Minibinder edits against a Mycoplasma DUF402 protein

The target was a DUF402 domain-containing protein from Mycoplasma. Its site combined strand and helix surfaces, with hydrophobic side chains among polar and charged ones.

Target sequence: MASEICAIHAYKHDGNLYKSIEKHICIYESTKCWIFFLPPYQTELVKEVTSAPSQGTGDRSSRMRSYSQCTNEHPVFWFFWKDHWFNILLTLKPSSKQLYLSISTPPLLEEKAFKYLDFDLDLRVDNSSGNLELLNSDEYVFNCTKMRYSDNLKKEVSKTIREVFTLLKGDFFKRLTSDEKLEELWKKVTEVTGKSKEEFLSKKLSEEELGNTELVEFD

Starting minibinder, 69 residues: LADLSPETRAYFEEQADVLIEFVLEDDDDDDDGSPSVRLDNIIAISPDILAVTFLDGDEPLTVLIRRDR

In silico complex, binder last:
């Protein structure tokens, strides 16, 4: 177990793998959830860029898919629940804590890959205002037709959105970003890796060291 | 909504309808402990941001829809 590496694979409903994340660190697992740490500059994300034009000889652009290699500049904690159709990314920027929730199946662990289906919709949670921001609803509407989302799938998505409203009424998202929770998360990182928070936050890469890797937020 | 371009207005109306469908079950709300969520208000707070507010009992919840440029 100590040397196992688990890739995180996100699929669309049509079976297309649209992103893959490696070099993340599992810091917690229970009967209910997993938590992964995405170390800054070390996490490797490969994601599909569907609109990139091809170059070279002629009529090839319609057949070509391109992928970008990315990493995060800021630490991220990624939460998956075994019984809930959402996952949450908590990004720790120097002056803010960003919560990004994606509608997805519960994950499945298969052959050292951690797999889930993404259903397009995302919610950004703003703890200061108590507001949500709904993202990608146009993509969801398009994919309902293109990928033939069943009525049962659409009902589960709606149920999940209402569940998020209920969680927002309580203190779930506020506790998730509390100083106590963050201290606990960093303690788990140190217990698993033997490295301090400061060791991760002091590691910054120059443009030369990054090469072709882009800095992105994992949302 | 009156100050929005026709394109922005159409976008916001379409996306608000999607959101409202997610939040408000349009049939059989009385199955059981169905929450009493209702639509309260829709306001464009800027040319790029629509705010849709629901009430769960007396508790407001605002959902923002942003038009990307």

All structures were predicted, and every binding outcome was computed from their interfaces rather than measured. The starting design had no reliable placement on the target. It served as the initial running best, and each mutant was made from the running best of the moment.

Mutant 1. Evaluated leucine 19 to glutamine, in the binder's first helix. This binder was predicted to bind more weakly than the running best and was dropped. A hydrophobic side chain became polar, but neither design docked reliably, so contacts could not explain the decline.

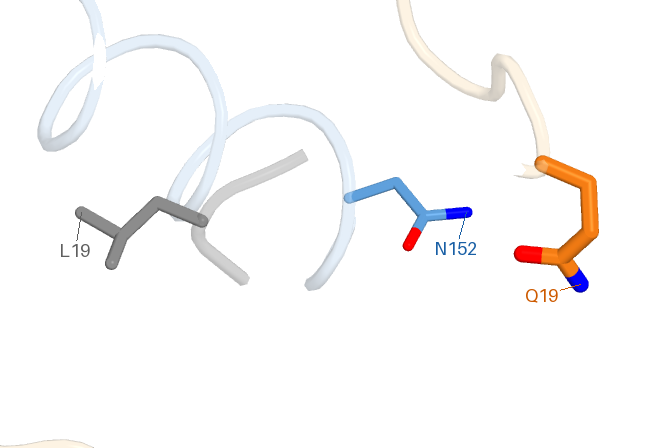
Leucine 19 to glutamine near target Asn152, with the old binder overlaid on the new pose (old side chain gray, new orange, target residues blue). These views use one predicted model apiece and draw its polar contacts as dashes; the description keeps to bonds found in a majority of the models.

Mutant 2. With phenylalanine 22 to asparagine, valine 23 to isoleucine, aspartate 56 to tryptophan and valine 63 to alanine, predicted recognition of the target deteriorated. The edits spanned the first helix and the second and third strands. No dependable pose emerged, no single edit could be blamed, and the starting design stayed.

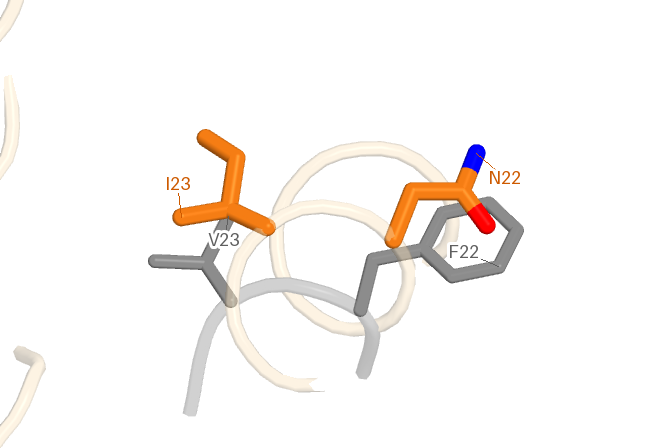
Phenylalanine 22 to asparagine and valine 23 to isoleucine, overlaid on the new pose, with no target residue close enough to draw.

Mutant 3. The phenylalanine 22 to leucine variant gained greatly in predicted affinity and became the running best. The binder now took a well-defined pose, in which Leu22 of its first helix rested against target Tyr140 and Ile161 and made a backbone hydrogen bond to target Ser158. Leucine is hydrophobic but smaller and more flexible than phenylalanine, and probably fitted where the rigid ring could not.

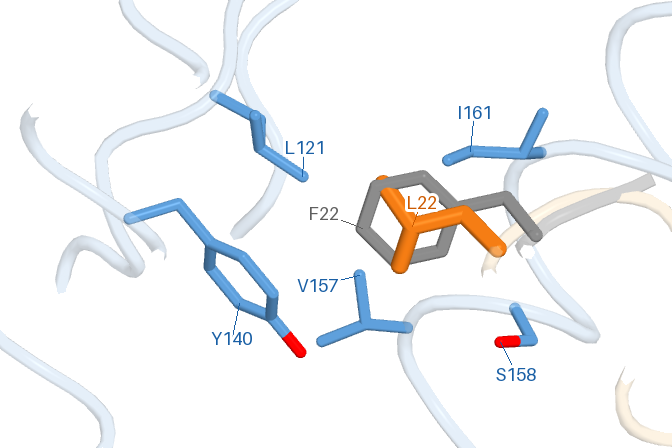
Phenylalanine 22 to leucine among target Leu121, Tyr140, Val157, Ser158 and Ile161.

Mutant 4. Tyrosine 11 to phenylalanine, valine 23 to isoleucine, valine 63 to threonine and leucine 64 to isoleucine in the binder: predicted to be far poorer than the running best, and discarded. The pose became uncertain. Previously, binder Tyr11 had grazed target Asp138, Val23 had met target Phe165, and Leu64 had paired its backbone with target Leu132 and Leu134. Binder Val63 had nestled against both leucines and Phe165, so a threonine hydroxyl there may have been costly, though that edit was not isolated.

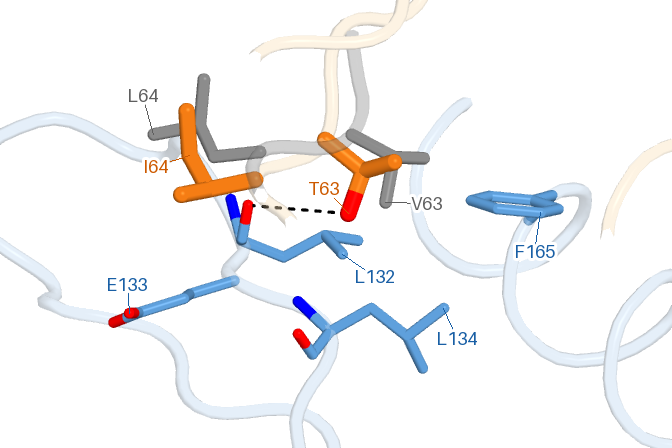
Valine 63 to threonine and leucine 64 to isoleucine beside target Leu132, Glu133, Leu134 and Phe165.

Mutant 5. With leucine 22 to lysine, the binder ranked far below the running best in predicted binding. The pose that had seated Leu22 against target Tyr140 and Ile161 gave way to no reliable alternative. Burying a charge among those side chains was probably unfavorable, and leucine was retained.

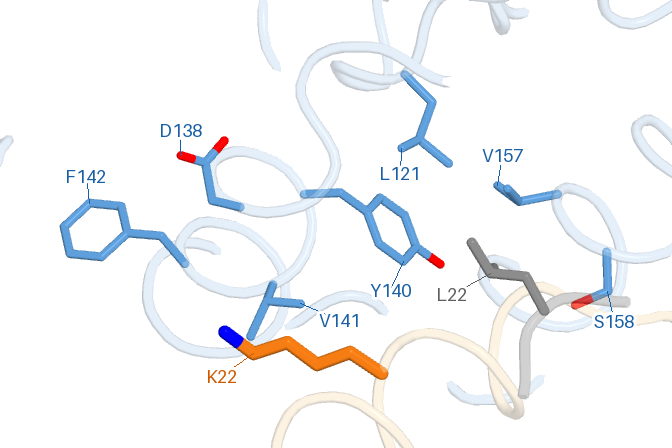
Leucine 22 to lysine, laid onto the earlier pose, near target Leu121, Tyr140, Val141 and Ser158.

Mutant 6. Evaluated tyrosine 11 to histidine, leucine 61 to isoleucine, valine 63 to lysine and leucine 64 to methionine. This binder was predicted to bind far more weakly than the running best and was set aside. It no longer docked convincingly. Binder Leu61 had covered target Phe165 and Leu168, next to the hydrophobic patch under Val63. A lysine in that patch was a plausible cause, but the other edits could have contributed.

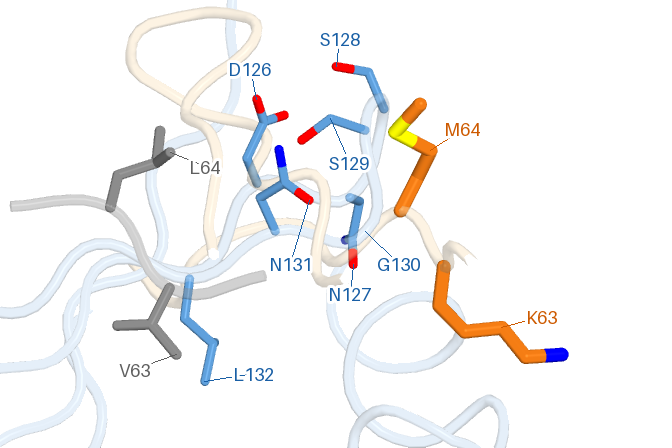
Leucine 64 to methionine and valine 63 to lysine, laid onto the earlier pose, near target Asp126 through Leu132.

Mutant 7. When glutamine 15 to arginine was made, predicted recognition of the target improved, giving a new running best. In the first helix, Gln15 had hydrogen-bonded to target Ser137 and the backbone of Asp138. Arg15 instead lay against Asp138 and formed a salt bridge with it, while binder Val18 gained contact with Ser137. The charge pair apparently suited this acidic spot better than the neutral hydrogen bonds had.

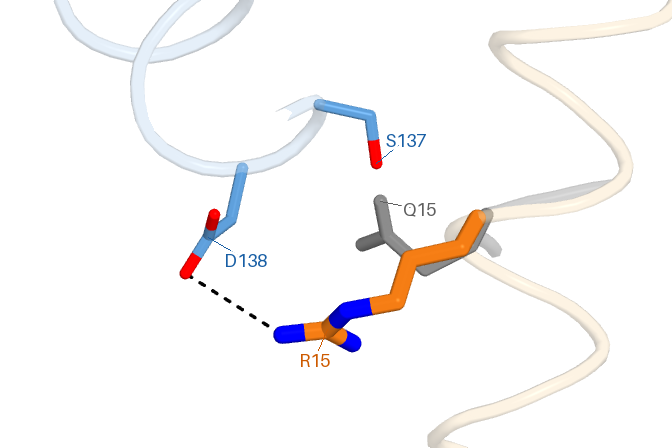
Glutamine 15 to arginine beside target Ser137 and Asp138.

Mutant 8. The variant with glutamate 25 to glutamine, aspartate 26 to glycine, serine 34 to phenylalanine and aspartate 68 to lysine gained predicted affinity, and all four edits were carried forward. Gln25 settled against target Ser158, which glutamate had only brushed, and binder Leu61 gained contact with target Leu132. Position 26 stayed at the fringe of target Ser158 and Arg162, while loop positions 34 and 68 made no lasting contact. Closer packing or the binder's reduced negative charge may have helped, but no edit could be credited alone.

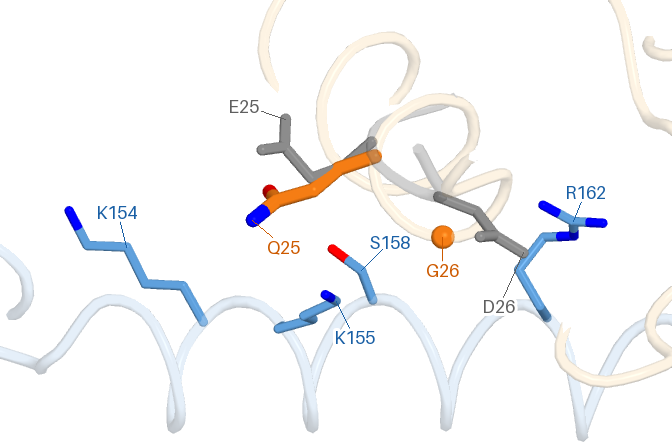
Glutamate 25 to glutamine and aspartate 26 to glycine near target Lys154, Lys155, Ser158 and Arg162.

Mutant 9. Threonine 62 to phenylalanine in the binder's third strand: predicted to be poorer than the running best, and not kept. The backbone hydrogen bond to target Leu132 survived, but packing against target Asn131 disappeared. Binder Val37 and Leu61 also lost touch with target Arg162 and Leu132, respectively. The small, polar threonine seemed a better neighbor for the asparagine than a bulky ring.

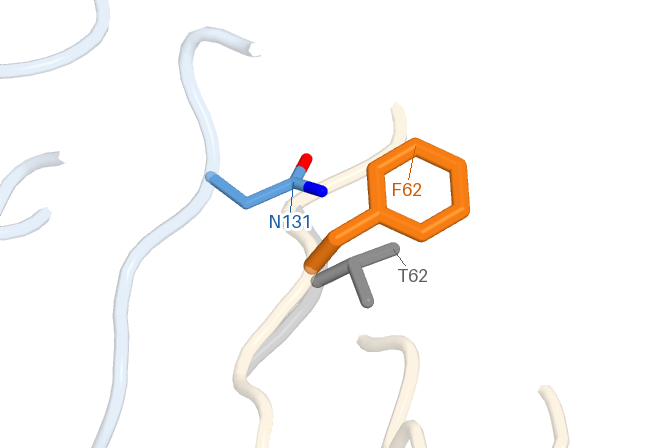
Threonine 62 to phenylalanine beside target Asn131.

Mutant 10. With phenylalanine 34 to valine, the binder ranked alongside the running best in predicted binding. Neither side chain held a steady contact with the target from this loop, which probably explained why size mattered little. Phe34 stayed.

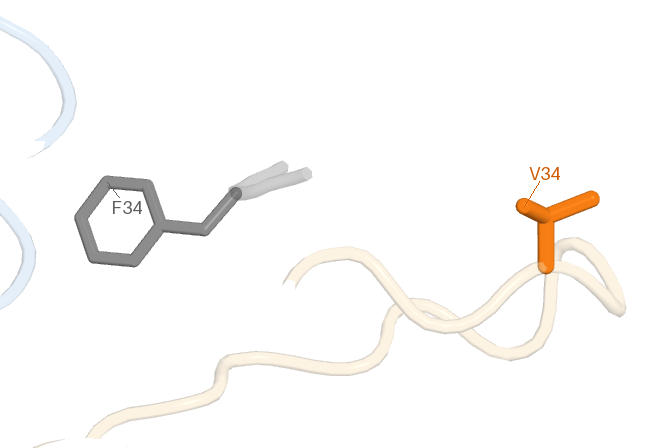
Phenylalanine 34 to valine, overlaid on the new pose, with no target residue within drawing range.

Mutant 11. Evaluated phenylalanine 34 to aspartate. This binder was predicted to bind about as strongly as the running best and did not replace it. Asp34 also lacked a lasting partner, although binder Val37 picked up contact with target Phe165. The loop position appeared to tolerate charge as well as a change in size.

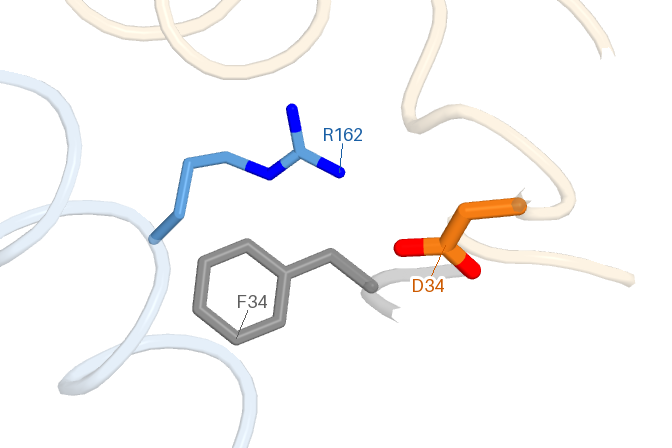
Phenylalanine 34 to aspartate, overlaid on the new pose, with target Arg162.

Mutant 12. Once valine 23 to proline, aspartate 56 to tyrosine, valine 63 to phenylalanine and arginine 66 to glutamine were made, predicted recognition deteriorated sharply. No trustworthy pose remained, and the mutant was dropped. The edits removed the charges behind two salt bridges, from binder Asp56 to target Lys169 and from binder Arg66 to target Glu133. Proline could also have distorted the helix, and phenylalanine could have crowded target Leu132, Leu134 and Phe165. These effects could not be separated.

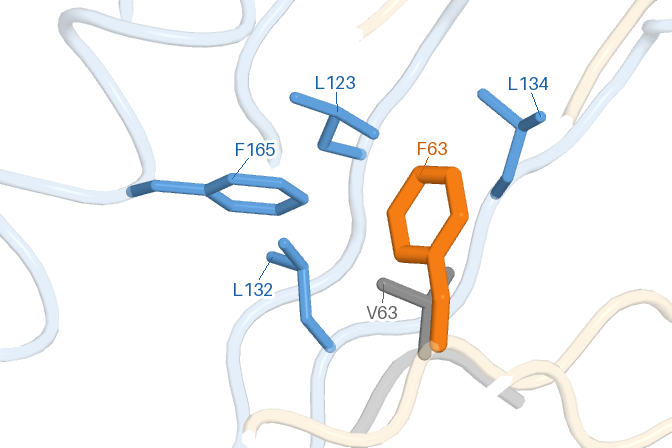
Valine 63 to phenylalanine among target Leu123, Leu132, Leu134 and Phe165.

Mutant 13. The aspartate 56 to arginine variant lost a great deal of predicted affinity and was rejected. On the second strand, Asp56 had paired with target Lys169, whereas Arg56 touched and hydrogen-bonded to target Thr166. Binder Gln25, Val37 and Leu61 also lost contacts with target Ser158, Arg162 and Leu132, respectively. Reversing the charge probably turned attraction to the lysine into repulsion and loosened the wider interface.

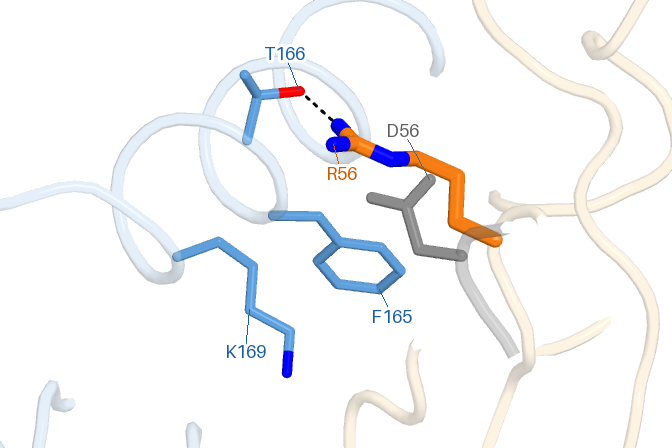
Aspartate 56 to arginine near target Phe165, Thr166 and Lys169.

Mutant 14. Leucine 64 to isoleucine in the binder: predicted to be on par with the running best, which stayed. Both residues lay against target Glu133 and made backbone hydrogen bonds with target Leu132 and Leu134, so the strand pairing seemed indifferent to the swap. Elsewhere, binder Asp29 gained a salt bridge to target Lys155, and Leu61 lost its contact with target Leu132. This suggested that isoleucine 64 alone had not caused the decline in mutant 4.

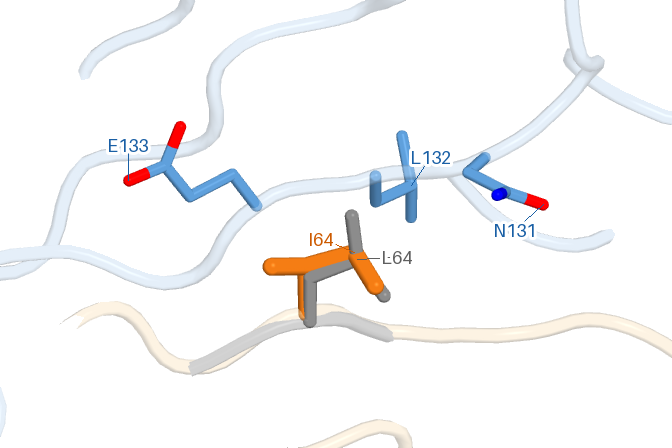
Leucine 64 to isoleucine beside target Asn131, Leu132 and Glu133.

Mutant 15. With glutamine 25 to arginine, the binder ranked about level with the running best in predicted binding, and Gln25 was kept. Arginine preserved the contact with target Ser158 and reached target Lys154, while binder Leu61 slipped off target Leu132. Any benefit of the added packing may have been offset by bringing two positive side chains together.

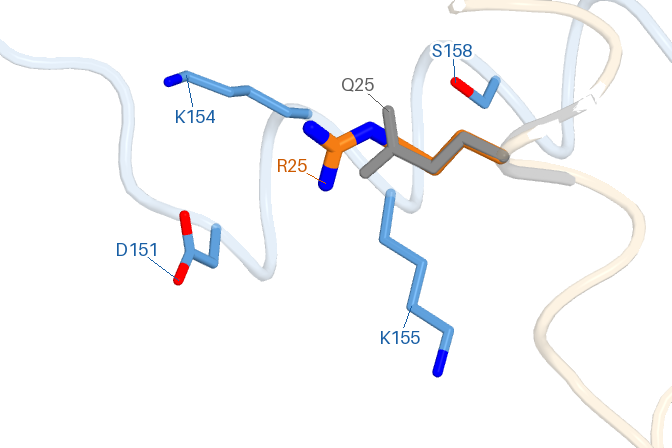
Glutamine 25 to arginine near target Asp151, Lys154, Lys155 and Ser158.

Mutant 16. Evaluated leucine 22 to lysine, aspartate 28 to glutamate, phenylalanine 34 to methionine and glutamate 59 to lysine. This binder was predicted to bind far more weakly than the running best and was discarded. Its placement became unreliable. Positions 28 and 34 had held no steady contacts, and Glu59 had only skimmed target Lys169. Lys22 was the likeliest cause, having abolished the pose by itself in mutant 5.

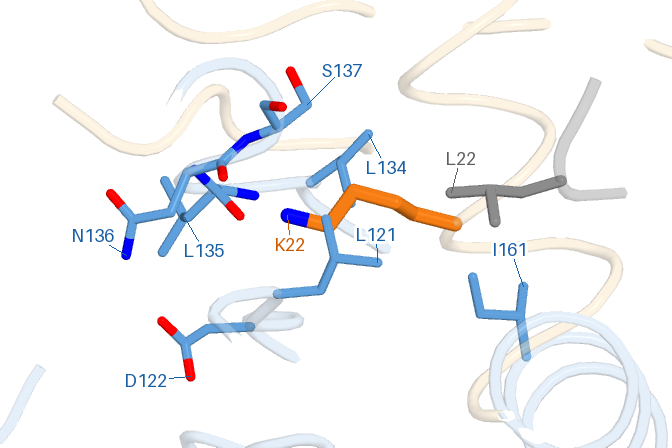
Leucine 22 to lysine, laid onto the earlier pose, near target Leu121, Leu134, Ser137 and Ile161.

Mutant 17. After glycine 26 to aspartate, phenylalanine 34 to glutamate, phenylalanine 54 to tryptophan and leucine 64 to tyrosine, predicted recognition deteriorated greatly, and the running best stood. Asp26 remained peripheral and Glu34 found no steady partner. Trp54 still met target Phe165, and Tyr64 kept the strand pairing while adding a hydrogen bond to target Asn131. However, binder Leu61 and Val63 lost contact with target Leu132 and Leu134, respectively. The larger rings may have disturbed this hydrophobic packing, although the added negative charge could also have mattered.

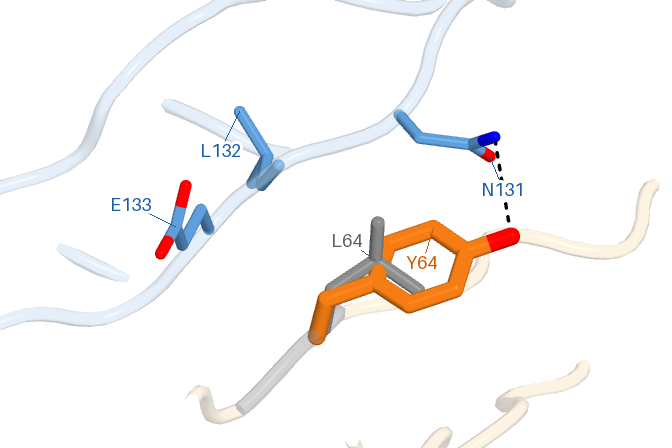
Leucine 64 to tyrosine beside target Asn131, Leu132 and Glu133.

The overall best was mutant 8, which had a confidently modelled interface and far better predicted binding than the start. It carried Arg15, Leu22, Gln25, Gly26, Phe34 and Lys68.

Final sequence: LADLSPETRAYFEERADVLIELVLQGDDDDDDGFPSVRLDNIIAISPDILAVTFLDGDEPLTVLIRRKR

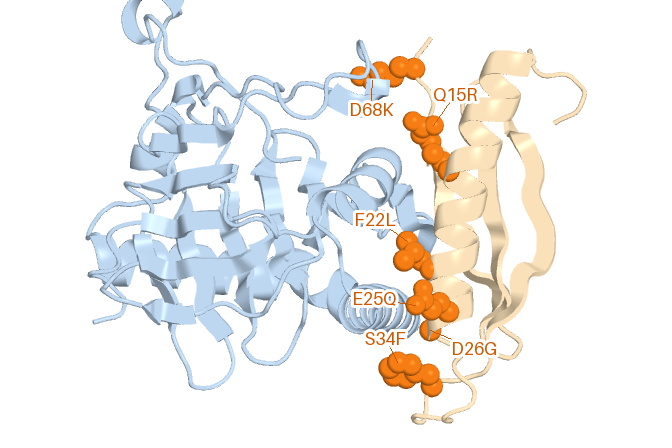
The final complex, with the target pale blue, the binder pale orange and side chains that differ from the start as orange spheres.

The predictions favored a binder that presented a helix and a pairing strand to this target. On the helix, the clearest preference was leucine at position 22, against target Tyr140 and Ile161. Binder Leu19, Val23, Phe54, Leu61 and Val63 covered the hydrophobic surface formed by target Leu132, Leu134, Phe165 and Leu168. The backbones of positions 62 and 64 paired with the target strand, with threonine preferred over phenylalanine at 62 and either leucine or isoleucine accepted at 64.

Around that core, the predictions favored complementary charges, particularly arginine at 15 for target Asp138 and aspartate at 56 for target Lys169. Binder Asp27 and Arg66 also bridged to target Arg162 and Glu133, though neither was tested alone. Position 34 was permissive, and 25 accepted glutamine or arginine. The changes to avoid were lysine or phenylalanine at 22, a positive charge at 56 and a bulky ring at 62. Polar, charged or bulky replacements for Val63 also looked unfavorable, on the weaker evidence of combined edits.